Researcher: The target is a DUF4258 domain-containing protein from Candidatus Woesebacteria: MERNYGGVIWTNHALERLNQRNITQRDAWATFQHPDQSRYAKTKGTWIFYKTYGNEKYEVVGKKNERGEWIIMTVWSRPVYGEERKAVVHVPFWLKILRKIFGVR

The starting binder is a nanobody: QVKLEESGGGLVQAGGSLRLSCAASGSTLSIYGMGWFRQAPGKEREFVADINWDDGSTYYADSVKGRFTIYRDNYKNTVYLQMNSLKPEDTAVYYCNAFDVSDANGYWGQGTQVTVSS

Backbone model:
Amino acid sequence: MERNYGGVIWTNHALERLNQRNITQRDAWATFQHPDQSRYAKTKGTWIFYKTYGNEKYEVVGKKNERGEWIIMTVWSRPVYGEERKAVVHVPFWLKILRKIFGVR
Amino acid sequence: QVKLEESGGGLVQAGGSLRLSCAASGSTLSIYGMGWFRQAPGKEREFVADINWDDGSTYYADSVKGRFTIYRDNYKNTVYLQMNSLKPEDTAVYYCNAFDVSDANGYWGQGTQVTVSS
Repeated sequence: MERNYGGVIWTNHALERLNQRNITQRDAWATFQHPDQSRYAKTKGTWIFYKTYGNEKYEVVGKKNERGEWIIMTVWSRPVYGEERKAVVHVPFWLKILRKIFGVR
Repeated sequence: QVKLEESGGGLVQAGGSLRLSCAASGSTLSIYGMGWFRQAPGKEREFVADINWDDGSTYYADSVKGRFTIYRDNYKNTVYLQMNSLKPEDTAVYYCNAFDVSDANGYWGQGTQVTVSS
């Protein structure tokens, strides 16, 4: 696992969490780059990116530094249950567009 | 500038229970998560459990699932580890850990000894 990966900077803490949770750096990066949902945590000054992989939901926390570079601060995962689980579903193209616009908000 | 204070360790017979506490003080607004690690003599420090401070989700090492429960106090910066069905293999110094997103630092407590006798 690398401190510079996928065009973003990873803290030592984030890399340690990947190892503890058995999350690949590739999957955490994909959660950052292509999230199912994102939000801004105003009180902490961070962005939070979410992506569900089968039975697990990944959470990647990032913030920009003064030079506009993204820093991945930490990574989390939790099991998902029932209807939250990501099933094998064919998603129409226009729905993918709506999700992208909605997630950027 | 986060200080962590563990308590609740001690000597207990196999099959018994203990509850560990860790109180965070200082500049705690940016804490994103808190948890527990442990280290037995001659072994590497290993992850036990943690809790996400934002949404309350928890994660456990396989060796403690079903026996240990981590939870937080809603009104304090305190995390608890309820340890049930204790085994001699759980004997270790237990360390509290907190992650602060403002400075990207992990903070550690001084540790509390848990000893499980047969």

How does it sit on the target?

Modeller: The structures and binding outcomes here are all in silico predictions, not measurements. Numbering is sequential along each chain, with no antibody scheme.

The nanobody covers a set of target strands and the helix beside them. In CDR1, Tyr32 lies against target Lys44, Ile48, Val61, Thr74 and Trp76 and hydrogen-bonds to Glu59. In CDR2, Asp50 and Asn52 both touch target Trp76, while Asp50 and Asp54 form salt bridges with target Arg21 and Arg39, respectively. CDR3 brings the nonpolar Phe99 and Val101, and framework Phe37 and Phe47 rest on target Gln20. This design is the current lead.

Researcher: What does Tyr59Val do in the binder's CDR2?

Modeller: Predicted affinity is lower. Tyr59 lies against target Arg21, and valine is probably too short to replace the ring there. The mutant has no reliable pose, so that reason is an inference.

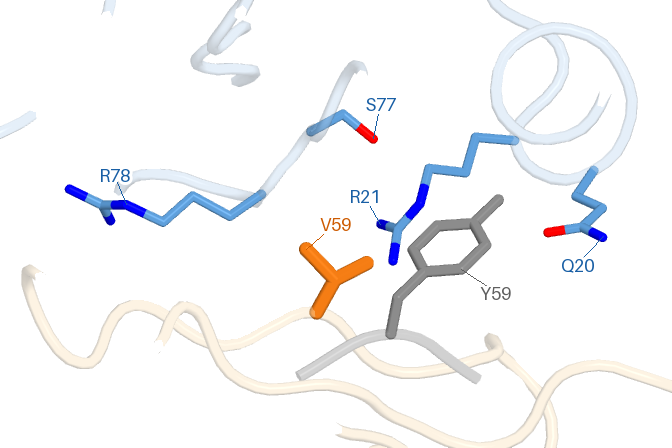
Tyr59Val, with the old side chain in gray, the new one in orange, and target Gln20, Arg21, Ser77 and Arg78 in blue. Throughout, dashed lines are the polar contacts of just the one model drawn; the text goes by what most predictions agree on, which may be fewer bonds.

Researcher: And Asp50Glu, in the same loop?

Modeller: It ranks lower than the current lead. Asp50 pairs with target Arg21 while touching Trp76. Glutamate's placement is uncertain, but since it keeps the charge, its extra length may be what fits poorly.

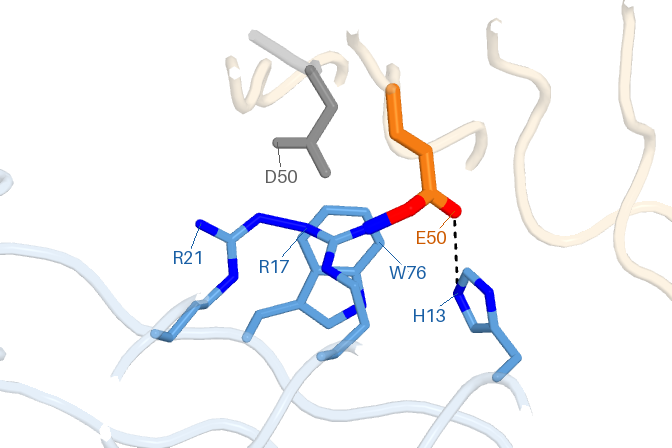
Asp50Glu beside target His13, Arg17, Arg21 and Trp76.

Researcher: What about Ile51Arg next door?

Modeller: That is a predicted loss. Binder Ile51 only grazes target Trp76, and the mutant cannot be placed with confidence, so contacts explain little. Isoleucine may support the loop from within the nanobody.

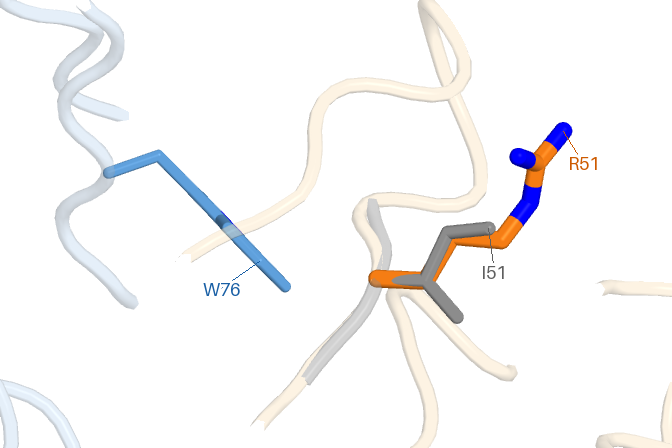
Ile51Arg laid onto the earlier design's pose, near target Trp76.

Researcher: How does Asn52Ala fare?

Modeller: It scores below the current lead. Binder Asn52 hydrogen-bonds to target Glu59 and sits against Trp76. No dependable pose emerges for alanine, but its methyl group cannot make that hydrogen bond.

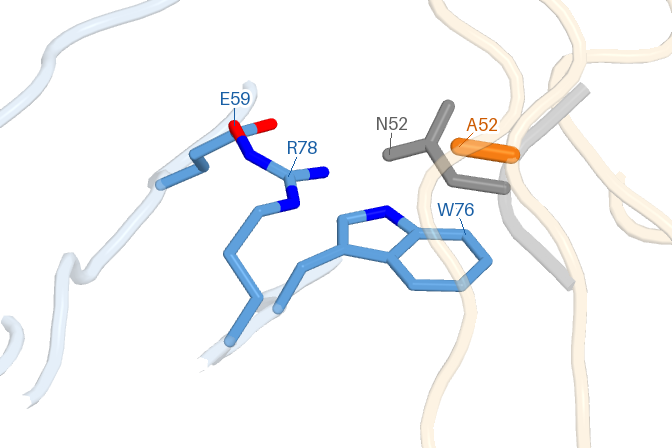
Asn52Ala with target Glu59, Trp76 and Arg78.

Researcher: Tyr59Asp puts an acid near target Arg21. What happens?

Modeller: Predicted affinity is lower, and the binding geometry is unresolved. Taken with the valine mutant, this suggests that Arg21 is better served here by tyrosine's reach and flat surface than by a short side chain, even an oppositely charged one.

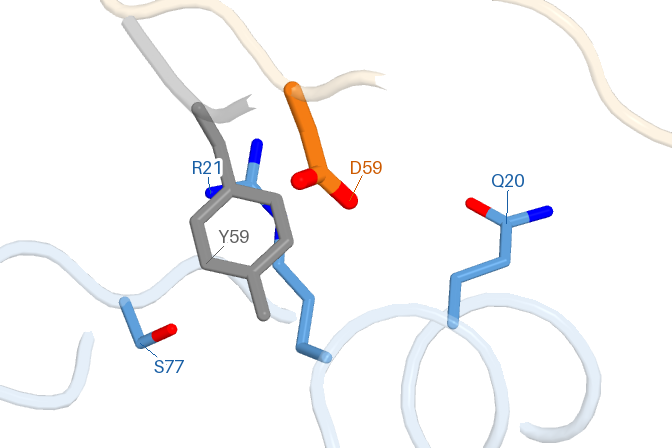
Tyr59Asp near target Gln20, Arg21 and Ser77.

Researcher: And Asp50Gly?

Modeller: It ranks lower. Although the pose is uncertain, glycine has no side chain to pair with target Arg21 or cover Trp76. Alongside the glutamate result, that suggests both charge and length matter.

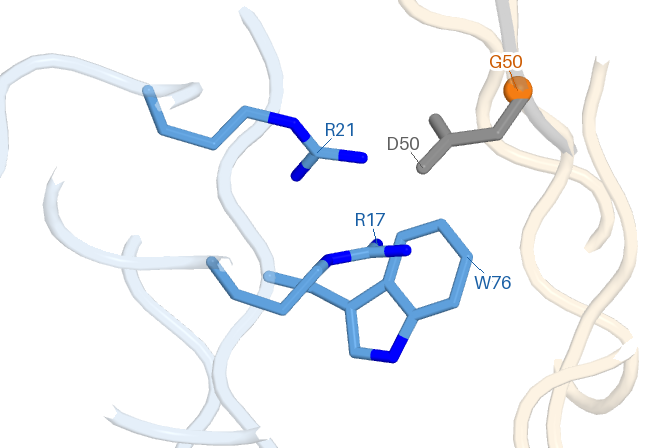
Asp50Gly overlaid on the earlier design's pose, with target Arg17, Arg21 and Trp76.

Researcher: What comes of Ile51Ser?

Modeller: A predicted loss, with no trustworthy pose. Small and large polar replacements both fall behind, which fits a structural role for the binder's isoleucine better than any role for its faint contact with target Trp76.

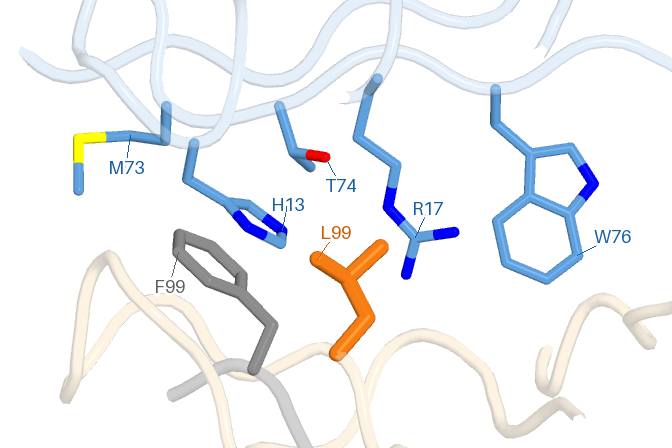
Phe99Leu, the mutation discussed next, with target His13, Arg17, Met73, Thr74 and Trp76.

Researcher: How does Phe99Leu do in CDR3?

Modeller: It scores below the current lead. Phe99 nestles against target His13, Met73 and Thr74. Where leucine settles is unclear, but being smaller and not flat, it may fill that space less well.

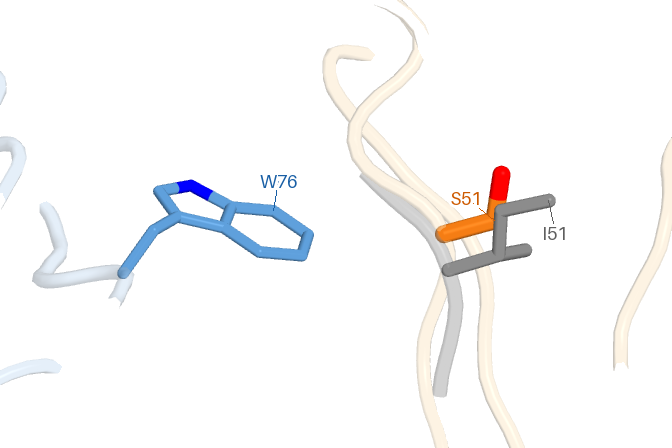
Ile51Ser, the preceding mutation, beside target Trp76.

Researcher: Back in CDR2, what about Asn52Leu?

Modeller: Predicted affinity is lower. Leucine is close to asparagine in size but lacks the amide that bonds to target Glu59. That is a plausible cause, though the mutant's placement is unreliable.

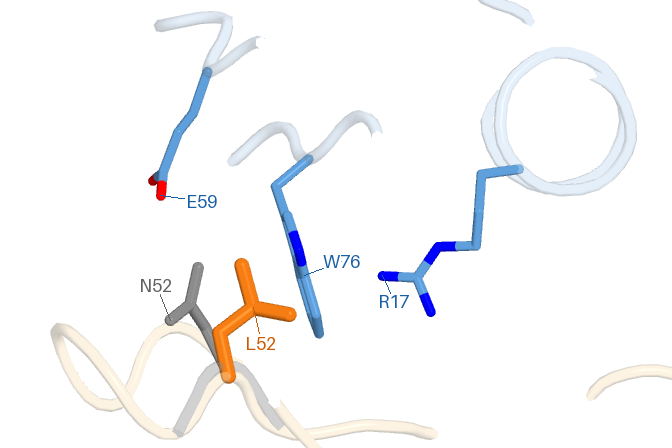
Asn52Leu laid onto the earlier design's pose, with target Arg17, Glu59 and Trp76.

Researcher: And Asp55Thr?

Modeller: It ranks lower. Binder Asp55 sits near the like charge of target Glu59, so removing the acid might have been expected to help. The contacts do not explain the loss, and the mutant offers no firm pose.

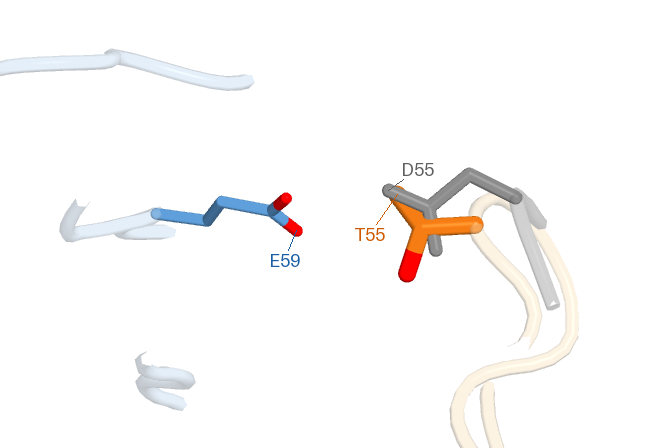
Asp55Thr near target Glu59.

Researcher: What does Asn52Val give?

Modeller: A predicted loss, with an unsettled geometry. Like alanine and leucine, valine has no side-chain donor for target Glu59, again pointing to the value of asparagine's hydrogen bond.

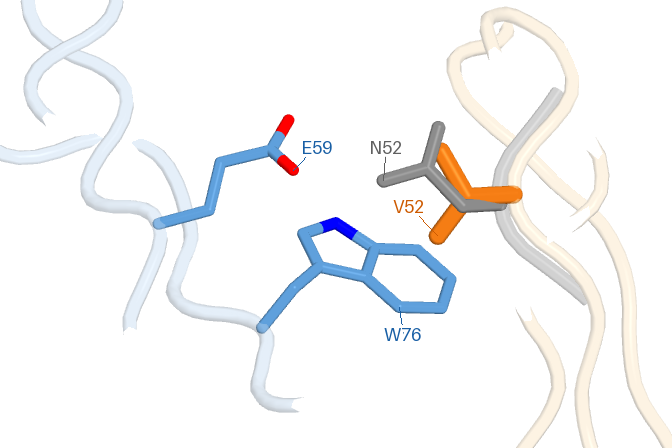
Asn52Val overlaid on the earlier design's pose, with target Glu59 and Trp76.

Researcher: What about Gly106Gln in CDR3?

Modeller: Predicted affinity is far higher, and this mutant becomes the current lead. Gly106 has no lasting contact with the target, whereas glutamine lies against target His13 and hydrogen-bonds to Glu16. Its long polar side chain appears to extend the interface along the helix without giving up an existing contact.

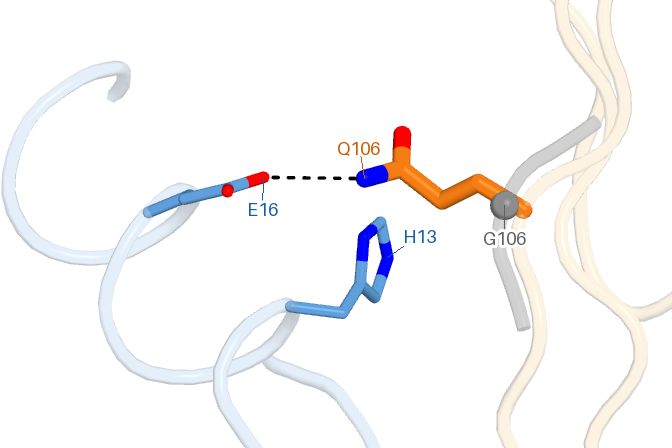
Gly106Gln with target His13 and Glu16.

Researcher: On that background, what does Asp103Ser do?

Modeller: It ranks higher and is carried forward with Gln106. Neither residue at this CDR3 position touches the target consistently, so contacts do not account for the gain. An effect on loop shape or charge is possible.

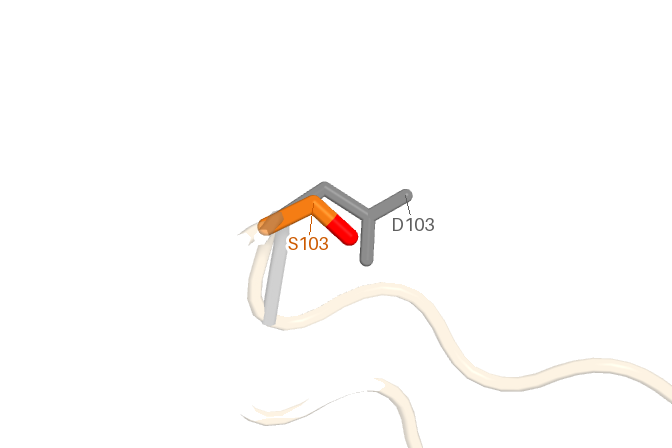
Asp103Ser, with the old binder laid onto the new pose and no target residue close enough to draw.

Researcher: And Phe99Trp?

Modeller: It scores far below the current lead and yields no convincing pose. The larger ring system may crowd target His13, Met73 and Thr74. With leucine also losing, this patch seems suited to phenylalanine's size and shape.

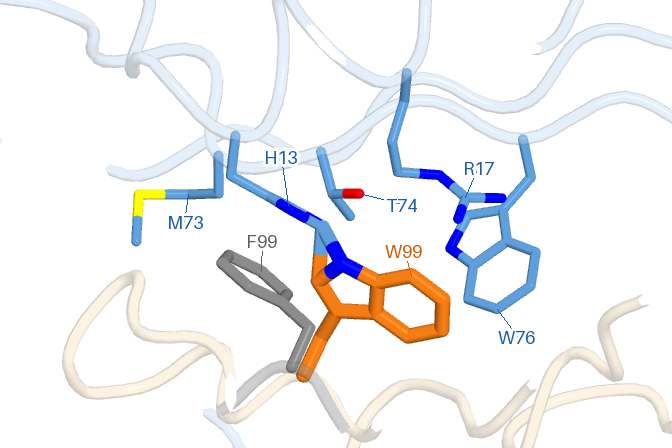
Phe99Trp among target His13, Arg17, Met73, Thr74 and Trp76.

Researcher: How does Asp54Asn compare, in CDR2?

Modeller: Predicted affinity is about unchanged, so Asp54 stays. Aspartate forms a salt bridge with target Arg39 but lies near the negative Glu59. Asparagine instead hydrogen-bonds to target Arg39, Tyr50 and Glu59. The new bonds and relieved repulsion may roughly offset the lost charge pair.

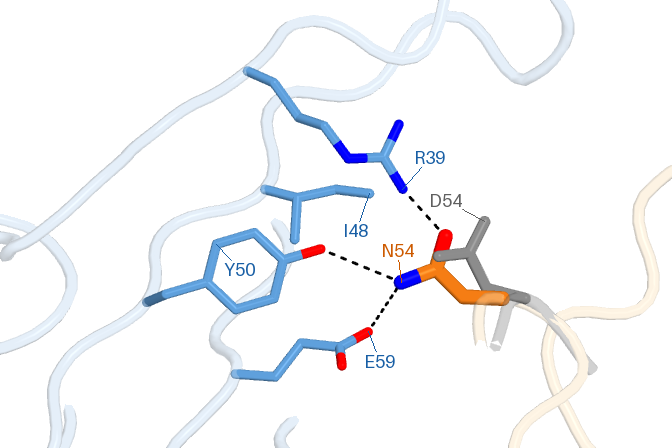
Asp54Asn with target Arg39, Ile48, Tyr50 and Glu59.

Researcher: What happens with Asn52Leu in the current lead?

Modeller: A large predicted loss. Leucine still touches target Trp76, but the hydrogen bond to Glu59 is gone. Binder Asp54 switches its salt bridge from target Arg39 to Lys44, binder Tyr32 loses contact with target Lys44 and Ile48, and binder Ser57 and Tyr59 now meet target Trp76. Asparagine's bond may therefore help align the surrounding interface.

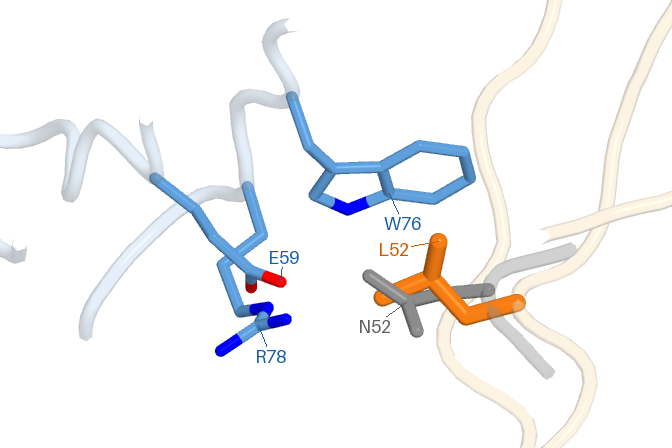
Asn52Leu beside target Glu59, Trp76 and Arg78.

Researcher: What about Gly33Glu in CDR1?

Modeller: It scores above the current lead and replaces it. Glycine only brushes target Trp76. Glutamate forms salt bridges with target Arg17 and Arg21, hydrogen-bonds to His13, Thr74 and Trp76, and packs against the latter two. An acid plausibly suits this site because positive charges and hydrogen-bond donors surround it.

Elsewhere, binder Phe47 meets target Gln20 as Phe37 leaves it, binder Ser57 bonds to target Arg78, and binder Val101 reaches target Val61. Binder Tyr32 comes off target Trp76, and binder Asp54 is no longer close to target Glu59.

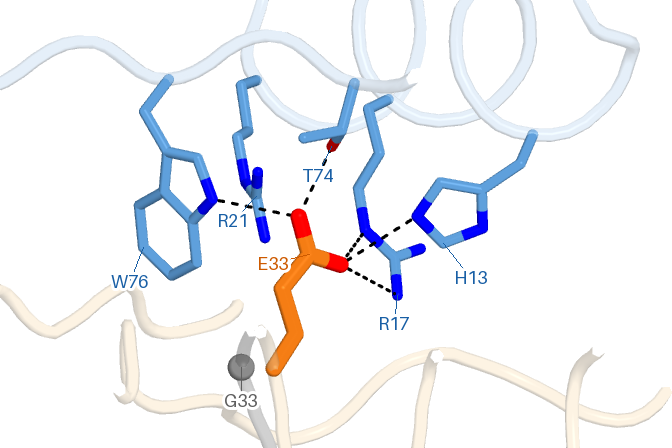
Gly33Glu with target His13, Arg17, Arg21, Thr74 and Trp76.

Researcher: And Gln106Gly, restoring the original residue?

Modeller: Predicted affinity is lower, so Gln106 stays. In the current lead it hydrogen-bonds to target His13, while glycine makes no stable contact. Binder Val101 also loses target Val61, and binder Ser102 loses its bond to the backbone of target Lys44, suggesting that glutamine helps position the rest of CDR3.

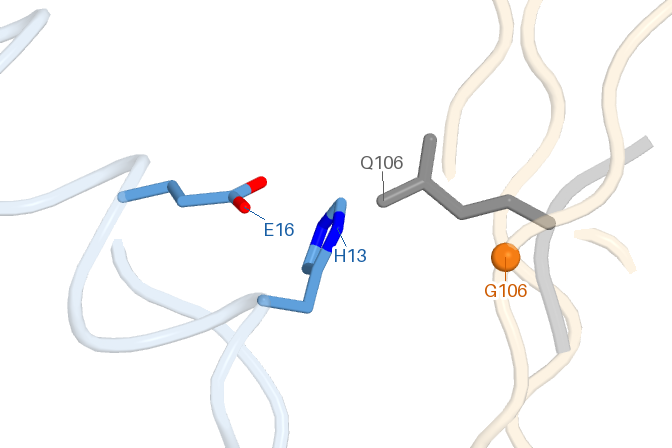
Gln106Gly near target His13 and Glu16.

Researcher: Which design ranks highest overall?

Modeller: Gly33Glu/Asp103Ser/Gly106Gln, which ranks far above the start and has a confidently predicted interface. Its sequence is: QVKLEESGGGLVQAGGSLRLSCAASGSTLSIYEMGWFRQAPGKEREFVADINWDDGSTYYADSVKGRFTIYRDNYKNTVYLQMNSLKPEDTAVYYCNAFDVSSANQYWGQGTQVTVSS

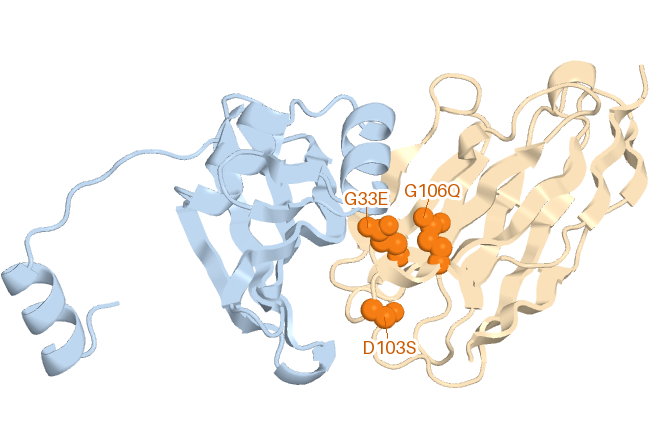
The whole final complex, with the target in pale blue, the binder in pale orange, and the side chains of Gly33Glu/Asp103Ser/Gly106Gln as orange spheres.

Researcher: What does this target want from a binder?

Modeller: The predictions favor acids facing target Arg17 and Arg21, namely glutamate at binder position 33 and the shorter aspartate at 50. They favor amides at 52, for target Glu59, and at 106, for the helix around target His13. Aromatic rings supply much of the packing: Phe99 on target His13, Met73 and Thr74, Tyr59 on target Arg21, and Tyr32 across the strands, although no mutant tests that last residue. Serine is preferred to aspartate at 103 for unclear reasons, and 54 accepts aspartate or asparagine.

They disfavor nonpolar replacements for Asn52, short side chains at 59, resizing Asp50 or Phe99, polar replacements for Ile51, and threonine at 55. The predicted gains that contacts can explain come from keeping the central interface and giving nearby glycine positions polar side chains long enough to reach the target.